A methionine lay in the middle of the site, its oily side chain flanked by histidines and charged residues. It belonged to our target, an HTH luxR-type domain-containing protein from Pseudonocardiaceae.

The target sequence: MTASPIARQRMAPGVLRTRQATVGVALLDPVPLFREGLSALVARTPGLHWAGSTRNHRAAAMLQEQHRPDVLLIDSALDPLGHFTRMLTDSDHELVVVVLLRDAHRTAEFANRMFRRGARGLVPRHAEPAQVVQAIHQAPIARRYLDPAIAPLMSMTVDGGLAPHTTGHHGQLTRREYEVLQLISEGLENRAIARELFVSVETVRTHIKGILRKLSARDRAHAVAVAFRMGLLACAPDR

The starting design, a 71-residue minibinder: SKERELAVRNFKAAMRLEGWSEKEIELFGFMFDFIYRKDPSEAGIRRFLRVVLDFSDAEASRIIKIVKEGP

Folding the sequences together gives this model.
């Protein structure tokens, strides 16, 4: 029984550096040409490495155990109730599942189910290669990743623009950070935000730094765009 | 192991008694085997039934009895 040498400094060349330096990607999908296409996409994408693919659940579970991919992409047709996703994420808390949505599964009900079952990302199965790569990169970082084509389905679900699925965990915006983000999205400058919230401008800057860090955004405009894509902000009707 | 193989067979029998199709039983049986191999305890089985498969406590208790004792 060996503990992974991960506890060491990763100074050893080769095995650990290679496996730790890139994101391992695996795929569960029944269509052979789709599996070959995804393999080629991952192989040519810097920062990613291919951990394998399979057409059935048994092989996928064995692949996860043997190769420990960071991200597993799953065709929604192979897990329509989310039981398999739940089993894997319950058994491996570091595994990130991104569900590839068939057209029939592009509904709010299905999307909410997959997130409740532990999926970390949703992207259309027919998405452009760049969108799939974006999902692979972002899902490990975000609490829940929504491809822009899927995000509008989710925006109908919550009061006042609170993200339905980012509450209660490390990396979640604080109440104050959420309030600041709302006011940023309304176009207020820092001084106006400070007046609105009855805090100093320095306090507003501190909140913005936290928002940028938590959303992995490079600036405030980017943070607002990311927040809409993630469902953290929405146009809530007054009625 | 023979104990695990019997547990899987009993679990599948329980799923048939609950009315699941053979296709579903094949998948759930594999999933049970996967979890049981890692944690064969009653608590582990109950967590799988309640958390992964969404059974109620009462349903899980019935299924666990069959897993341990046979149908």
């Amino acid at each position: 029984m060996t503990a992974s040498p991960i506890a060491r400094q990763r100074m050893a060349p080769g095995v650990l550096r290679t496996r730790q330096a890139t994101v391992g990607v695996a795929l569960l999908d029944p269509v052979p040409l789709f599996r070959e296409g995804l393999s080629a996409l991952v192989a040519r994408t810097p920062g990613l490495h291919w951990a394998g693919s399979t057409r059935n659940h048994r092989a996928a579970a064995m692949l996860q155990e043997q190769h420990r991919p960071d991200v597993l992409l799953i065709d929604s047709a192979l897990d329509p109730l989310g039981h398999f996703t739940r089993m894997l994420t319950d058994s491996d808390h570091e595994l990130v599942v991104v569900v590839l949505l068939r057209d029939a599964h592009r509904t709010a009900e299905f999307a909410n189910r997959m997130f409740r079952r532990g999926a970390r990302g949703l992207v259309p199965r027919h998405a452009e290669p760049a969108q799939v790569v974006q999902a692979i990169h972002q899902a490990p970082i975000a609490r829940r990743y929504l491809d822009p084509a899927i995000a509008p389905l989710m925006s109908m679900t919550v009061d006042g623009g609170l993200a339905p699925h980012t509450t209660g965990h490390h990396g979640q915006l604080t109440r104050r950070e959420y309030e600041v983000l709302q006011l940023i999205s309304e176009g207020l400058e820092n001084r106006a935000i400070a007046r609105e919230l009855f805090v100093s401008v320095e306090t507003v800057r501190t909140h913005i730094k936290g928002i940028l860090r938590k959303l992995s955004a490079r600036d405030r405009a980017h943070a607002v765009a990311v927040a809409f894509r993630m469902g953290l902000l929405a146009c809530a009707p007054d009625r | 192991s023979k104990e695990r193989e019997l547990a899987v067979r009993n679990f599948k029998a329980a799923m048939r008694l609950e009315g699941w199709s053979e296709k579903e039983i094949e998948l759930f049986g594999f999933m049970f085997d996967f979890i049981y191999r890692k944690d064969p305890s009653e608590a582990g089985i109950r967590r799988f039934l309640r958390v992964v498969l969404d059974f109620s406590d009462a349903e899980a208790s019935r299924i666990i009895k069959i897993v341990k004792e046979g149908p």

That methionine was Met87, and the binder approached it with its second and third helices. We will compare each candidate with the template, meaning the best design up to that point. Every structure was predicted, and every outcome came from comparing computed interfaces, so nothing here was measured.

## Candidate 1: F34V

We begin in the binder's second helix, where Phe34 lay against the target's Ala61, Glu65 and Met87. With F34V, the design came out behind in the prediction. No reliable bound arrangement emerged, but valine was probably too short to span the patch that the ring had covered.

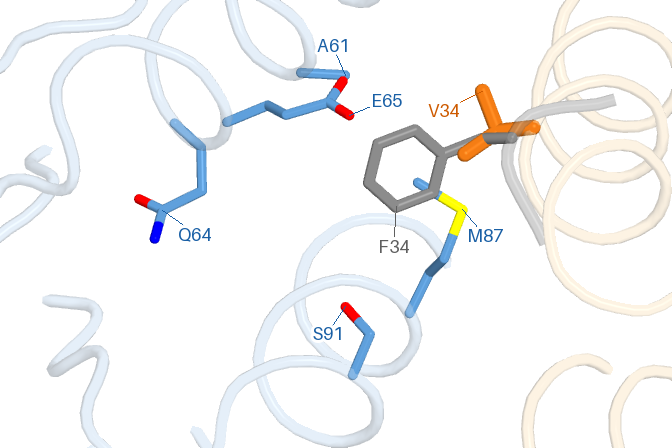
F34V near the target's Ala61, Glu65 and Met87, with the old side chain gray, the new one orange and target residues blue. In every panel, a dashed line is a polar contact in that particular model; the description keeps to bonds found in a majority of the models.

## Candidate 2: F30D

One turn earlier, F30D put aspartate in place of a ring that rested on the target's Arg58 and Ala61. The change was predicted to diminish binding sharply, and the binder's placement became uncertain. An acid might have paired with Arg58, but apparently that could not replace a broad nonpolar surface.

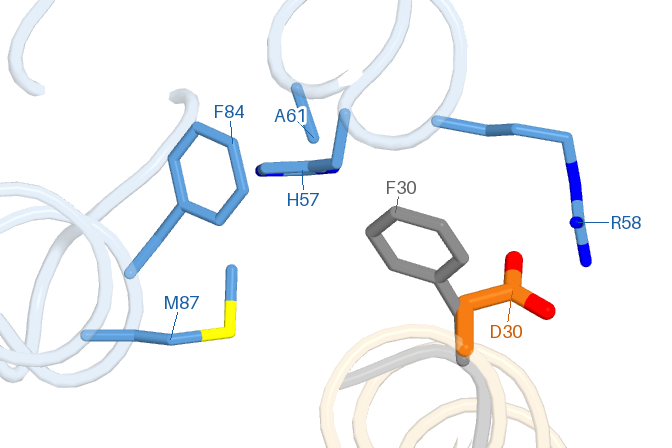
F30D laid onto the template's pose, beside the target's His57, Arg58 and Ala61.

## Candidate 3: M31Y, V52L, D54Q

Here three changes came together. M31Y altered a residue touching the target's His83 and Met87. V52L lengthened a third-helix residue that met the target's Arg86 and Met87, its backbone hydrogen-bonded to His83 and Arg117. D54Q neutralized a loop residue paired with the target's Arg117.

The trio fell far behind in the prediction, with no trustworthy complex. Crowding or the lost salt bridge could have been responsible, and no single change could be blamed.

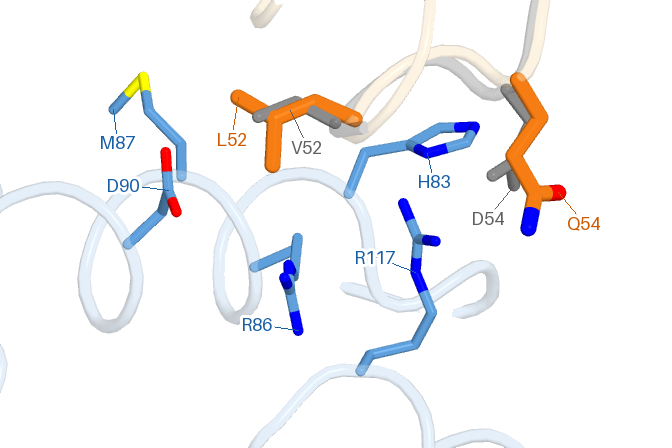
V52L and D54Q overlaid on the template's pose, with the target's His83, Arg86, Met87 and Arg117.

## Candidate 4: F30A

F30A trimmed the ring lying on the target's Arg58 and Ala61 to a methyl group. Predicted binding dropped steeply, and the binder found no definite position. Since neutral alanine and charged aspartate both fared badly, losing the ring was the likeliest common cause.

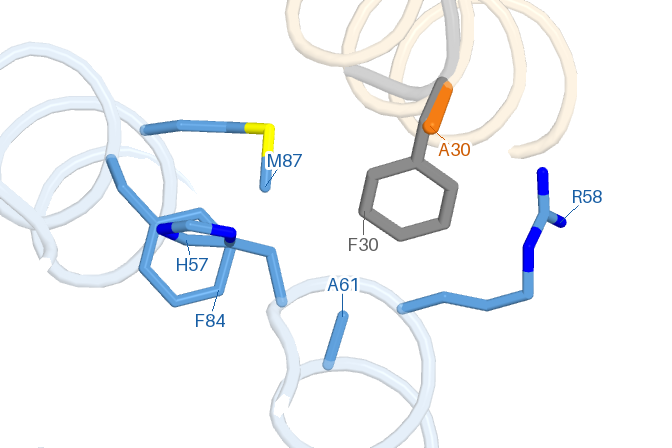
F30A superimposed on the template's pose, near the target's Arg58, Ala61 and Phe84.

## Candidate 5: R47F

In the third helix, Arg47 formed a salt bridge with the target's Asp90 but also sat near the like charge of its Arg86. R47F removed attraction and repulsion together. This candidate landed far behind in the prediction. Its geometry was unresolved, though the result suggested that the bridge had been worth more than the repulsion cost.

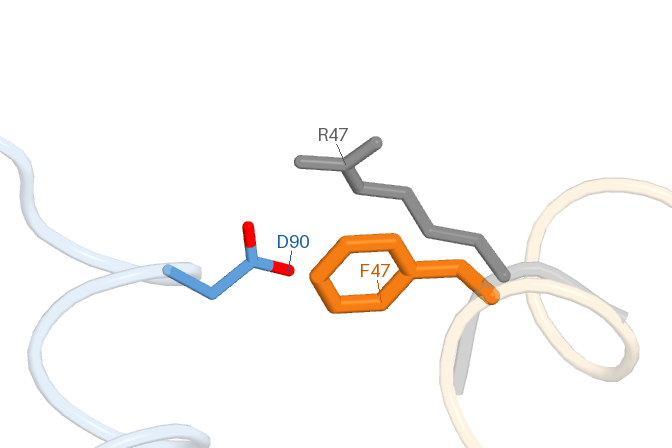
R47F laid onto the template's pose, opposite the target's Asp90.

## Candidate 6: L27R

Early in the second helix, Leu27 leaned on the target's His57. L27R introduced a long, positive side chain and was predicted to diminish binding greatly. With no dependable structure, we can only infer that arginine's length or charge fitted poorly beside His57 and the neighboring Arg58.

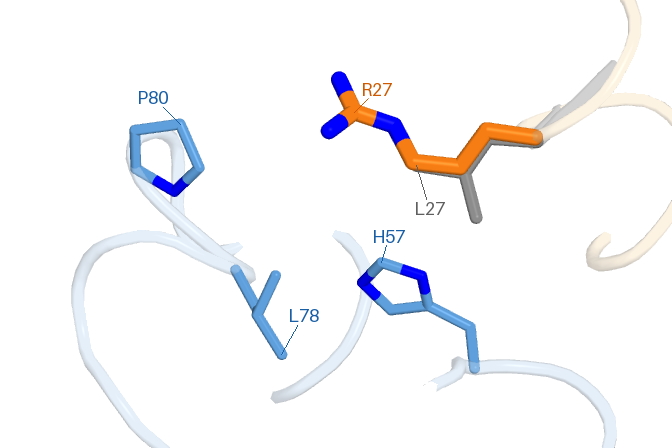
L27R overlaid on the template's pose, with the target's His57, Leu78 and Pro80.

## Candidate 7: I35Y

The binder's Ile35 touched the target's Met87, and I35Y replaced it with a larger, hydroxyl-bearing ring. The prediction put this design far behind and left its docking in doubt. Perhaps the space beside the methionine suited only a compact hydrophobic group.

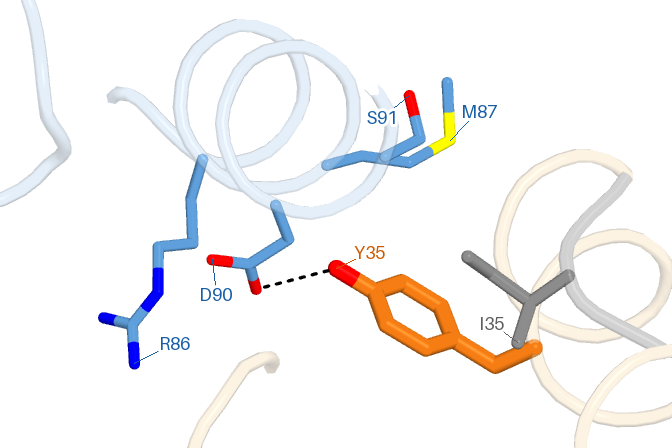
I35Y among the target's Arg86, Met87, Asp90 and Ser91.

## Candidate 8: F34Q

F34Q offered a flexible amide where the ring had covered the target's Ala61, Glu65 and Met87. A large loss of predicted binding followed, without a credible bound structure. Glutamine had more reach than valine, but presumably lacked the flat hydrophobic face that this patch favored.

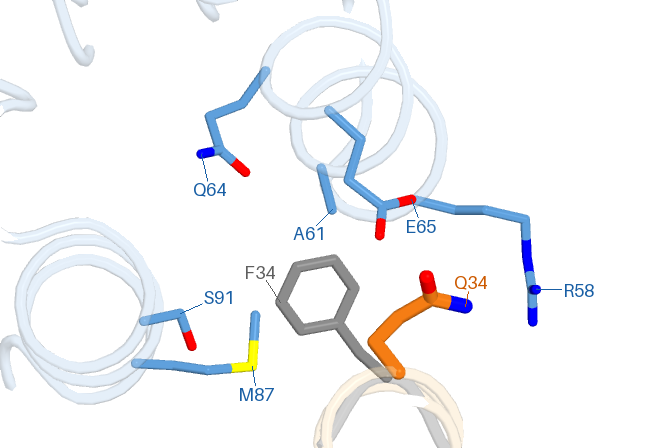
F34Q placed on the template's pose, facing the target's Ala61, Glu65 and Met87.

## Candidate 9: K38E

Late in the second helix, Lys38 made a salt bridge with the target's Glu65. K38E reversed its charge, and the candidate came out far behind in the prediction. New contacts could not be assigned, but two acids facing each other would plausibly have repelled.

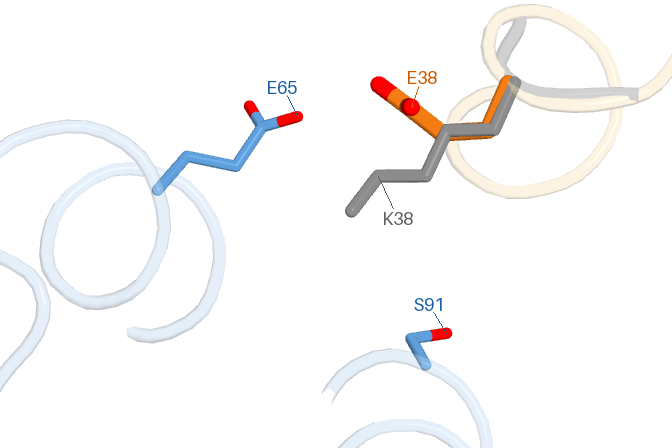
K38E laid onto the template's pose, near the target's Glu65 and Ser91.

## Candidate 10: N10R, F34W, D54G

N10R altered a first-helix residue with no consistent target contact. F34W enlarged the ring over the target's Ala61, Glu65 and Met87, while D54G removed the acid paired with its Arg117. Together they were predicted to diminish binding, so the starting design remained the template. The complex was too uncertain to interpret. Glycine might have loosened the loop, but the three effects could not be separated.

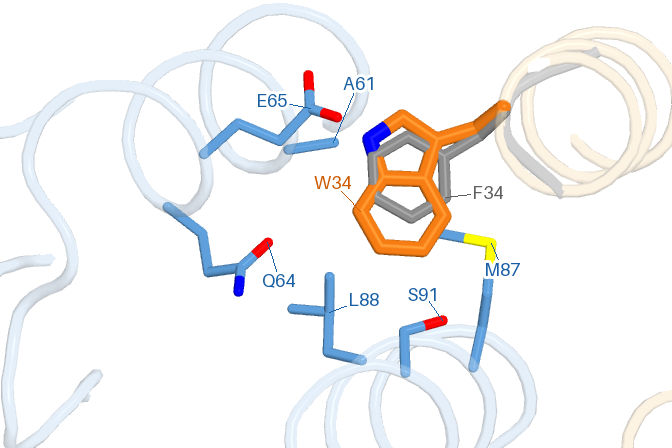
F34W superimposed on the template's pose, with the target's Glu65, Met87, Leu88 and Ser91.

## Candidate 11: L27H

L27H exchanged the leucine resting on the target's His57 for a small polar ring. It came out ahead in the prediction and became the template.

His27 still touched His57, but the binder had shifted. Its Phe30 now reached the target's Phe84, and its Val52 backbone lost the hydrogen bond to the target's His83. The gain may have come from this particular seating more than from any general preference for histidine.

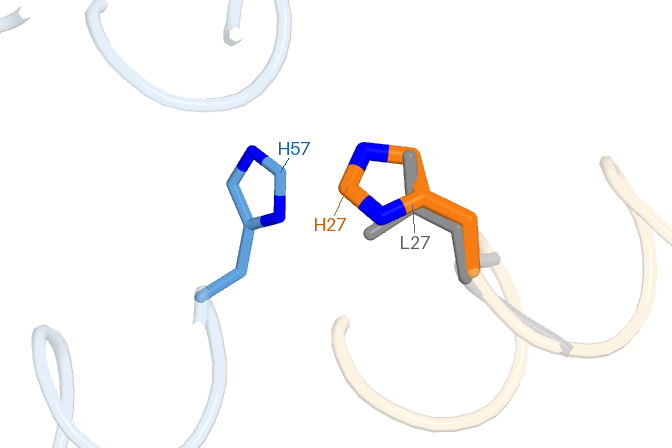
L27H beside the target's His57, with the old binder laid onto the new pose.

## Candidate 12: R47N

R47N put a short, neutral amide where arginine had paired with the target's Asp90, close to Arg86. Predicted binding fell heavily. The binder moved, and Asn47 only grazed Asp90. As with phenylalanine, the missing salt bridge was the probable cause, and polarity alone seemed no substitute.

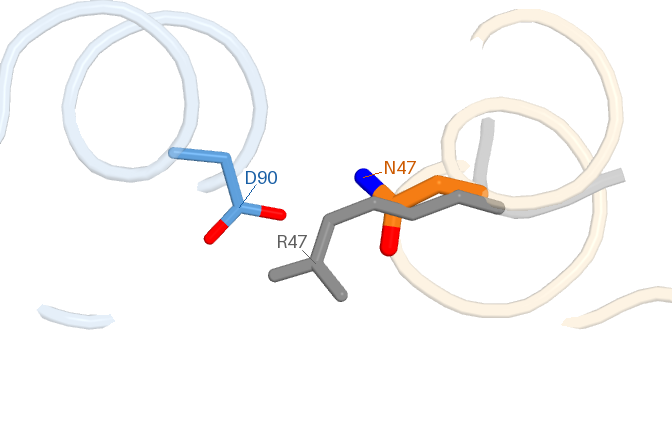
R47N across from the target's Asp90.

## Candidate 13: F34W

F34W was now made alone on the His27 template, enlarging the ring against the target's Ala61, Glu65 and Met87. It was predicted to boost binding and was carried forward.

In an adjusted pose, Trp34 kept those partners, extended to the target's Leu88 and Ser91, and hydrogen-bonded to Glu65. The indole probably helped by offering both a wider surface and an NH donor. Candidate 10 had contained the same change, a reminder that a group's outcome says little about each member.

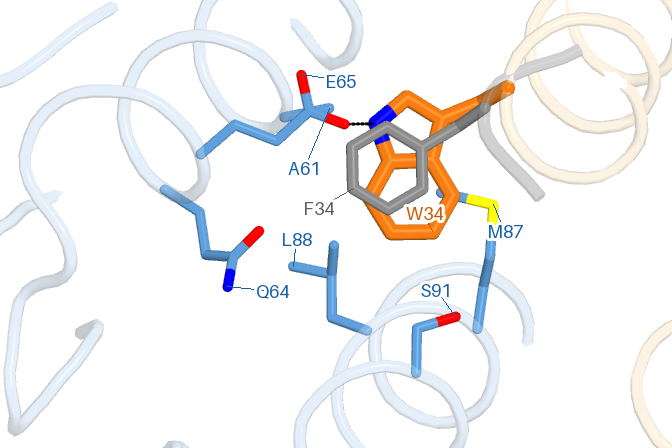
F34W with the target's Ala61, Glu65, Met87, Leu88 and Ser91.

## Candidate 14: H27L

With Trp34 in place, H27L returned leucine to the position touching the target's His57. This candidate finished far behind in the prediction.

Leu27 still met His57, but the binder shifted. Its Val52 backbone regained the bond to the target's His83, while Phe30 lost the target's Phe84 and Trp34 lost Leu88. In this setting, histidine seemed to support a better seating of both rings.

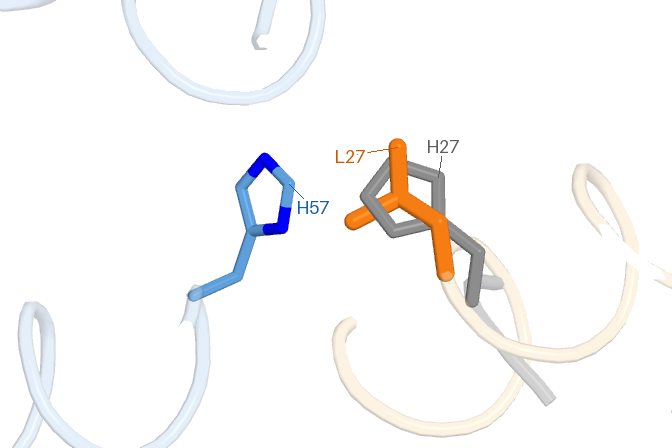
H27L next to the target's His57.

## Candidate 15: I25V, H27L, F28K

These changes all fell in the second helix. I25V shortened a residue without a lasting target contact, H27L again put leucine against the target's His57, and F28K replaced a ring lying on its His83. The combination came out far ahead in the prediction and became the template.

Lys28 hydrogen-bonded to His83, Leu27 stayed against His57, and Val25 remained uninvolved. Although Phe30 lost the target's Phe84, a binder loop gained new partners: Gly19 made backbone hydrogen bonds with the target's Ser200 and Thr203, and Trp20 settled on Leu81. This wider footprint plausibly outweighed any cost of leucine, though no change could take the credit alone.

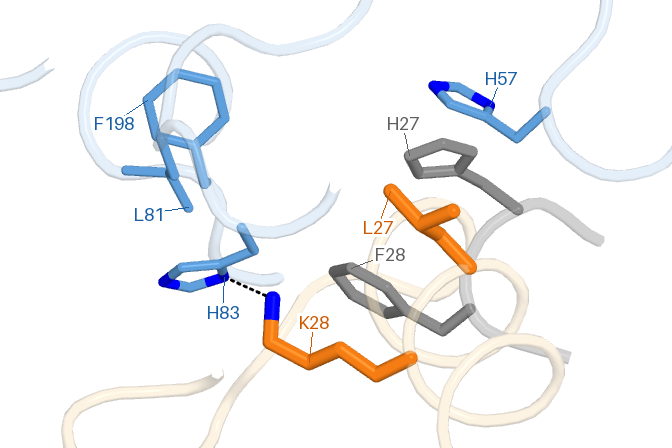
F28K and H27L with the target's His57, Leu81, His83 and Phe198.

## Candidate 16: K28S

K28S substituted a short hydroxyl side chain for the lysine bonded to the target's His83. The prediction placed it behind the template, so lysine stayed.

Ser28 held no stable contact, and the shifted binder lost its loop contacts with the target's Ser200, Thr203 and Leu81. Its Trp20 moved onto the target's His83, Trp34 reached Met62, and Arg37 approached the like-charged Arg58. Lysine's reach therefore appeared to help hold the arrangement that engaged the loop.

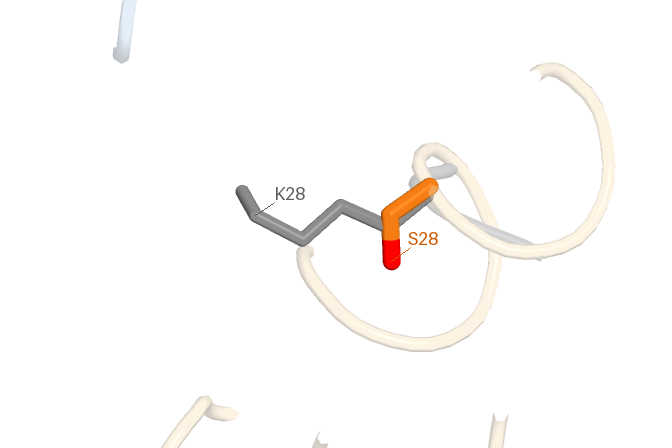
K28S with the old binder laid onto the new pose and no target residue close enough to draw.

## What the predictions favored

Candidate 15 was the best overall and stood far ahead of the start in the prediction, differing from it by I25V, F28K and F34W.

Its sequence: SKERELAVRNFKAAMRLEGWSEKEVELKGFMFDWIYRKDPSEAGIRRFLRVVLDFSDAEASRIIKIVKEGP

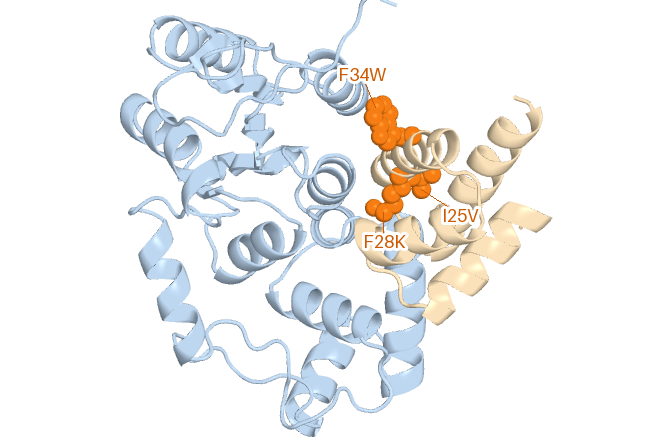
The whole final complex, with the target pale blue, the binder pale orange and the side chains that differ from the start as orange spheres.

So what did this target want? The predictions favored a hydrophobic cover for its Met87, supplied by the binder's Met31, Trp34, Ile35 and Val52. They favored aromatic rings at binder positions 30 and 34, with phenylalanine against the target's His57, Arg58 and Ala61, and tryptophan across Ala61, Glu65 and Met87.

Around that core, they favored long, positive side chains: Arg47 for the target's Asp90 and Lys28 for its His83. The binder's backbone contributed too, with Gly19 and Ser21 bonding to the target's loop at Ser200 and Phe198, and Val51 and Val52 to its Arg117. Binder position 27 took histidine or leucine, depending on the surrounding sequence.

The changes to avoid, by these predictions, were removing the ring at binder position 30 or 34, replacing Arg47, shortening Lys28 to serine, and placing arginine at 27, tyrosine at 35 or glutamate at 38. Most were tested in only one setting, and the final interface no longer showed Lys38's salt bridge or Trp34's hydrogen bond, so each preference is worth checking again whenever the binder shifts.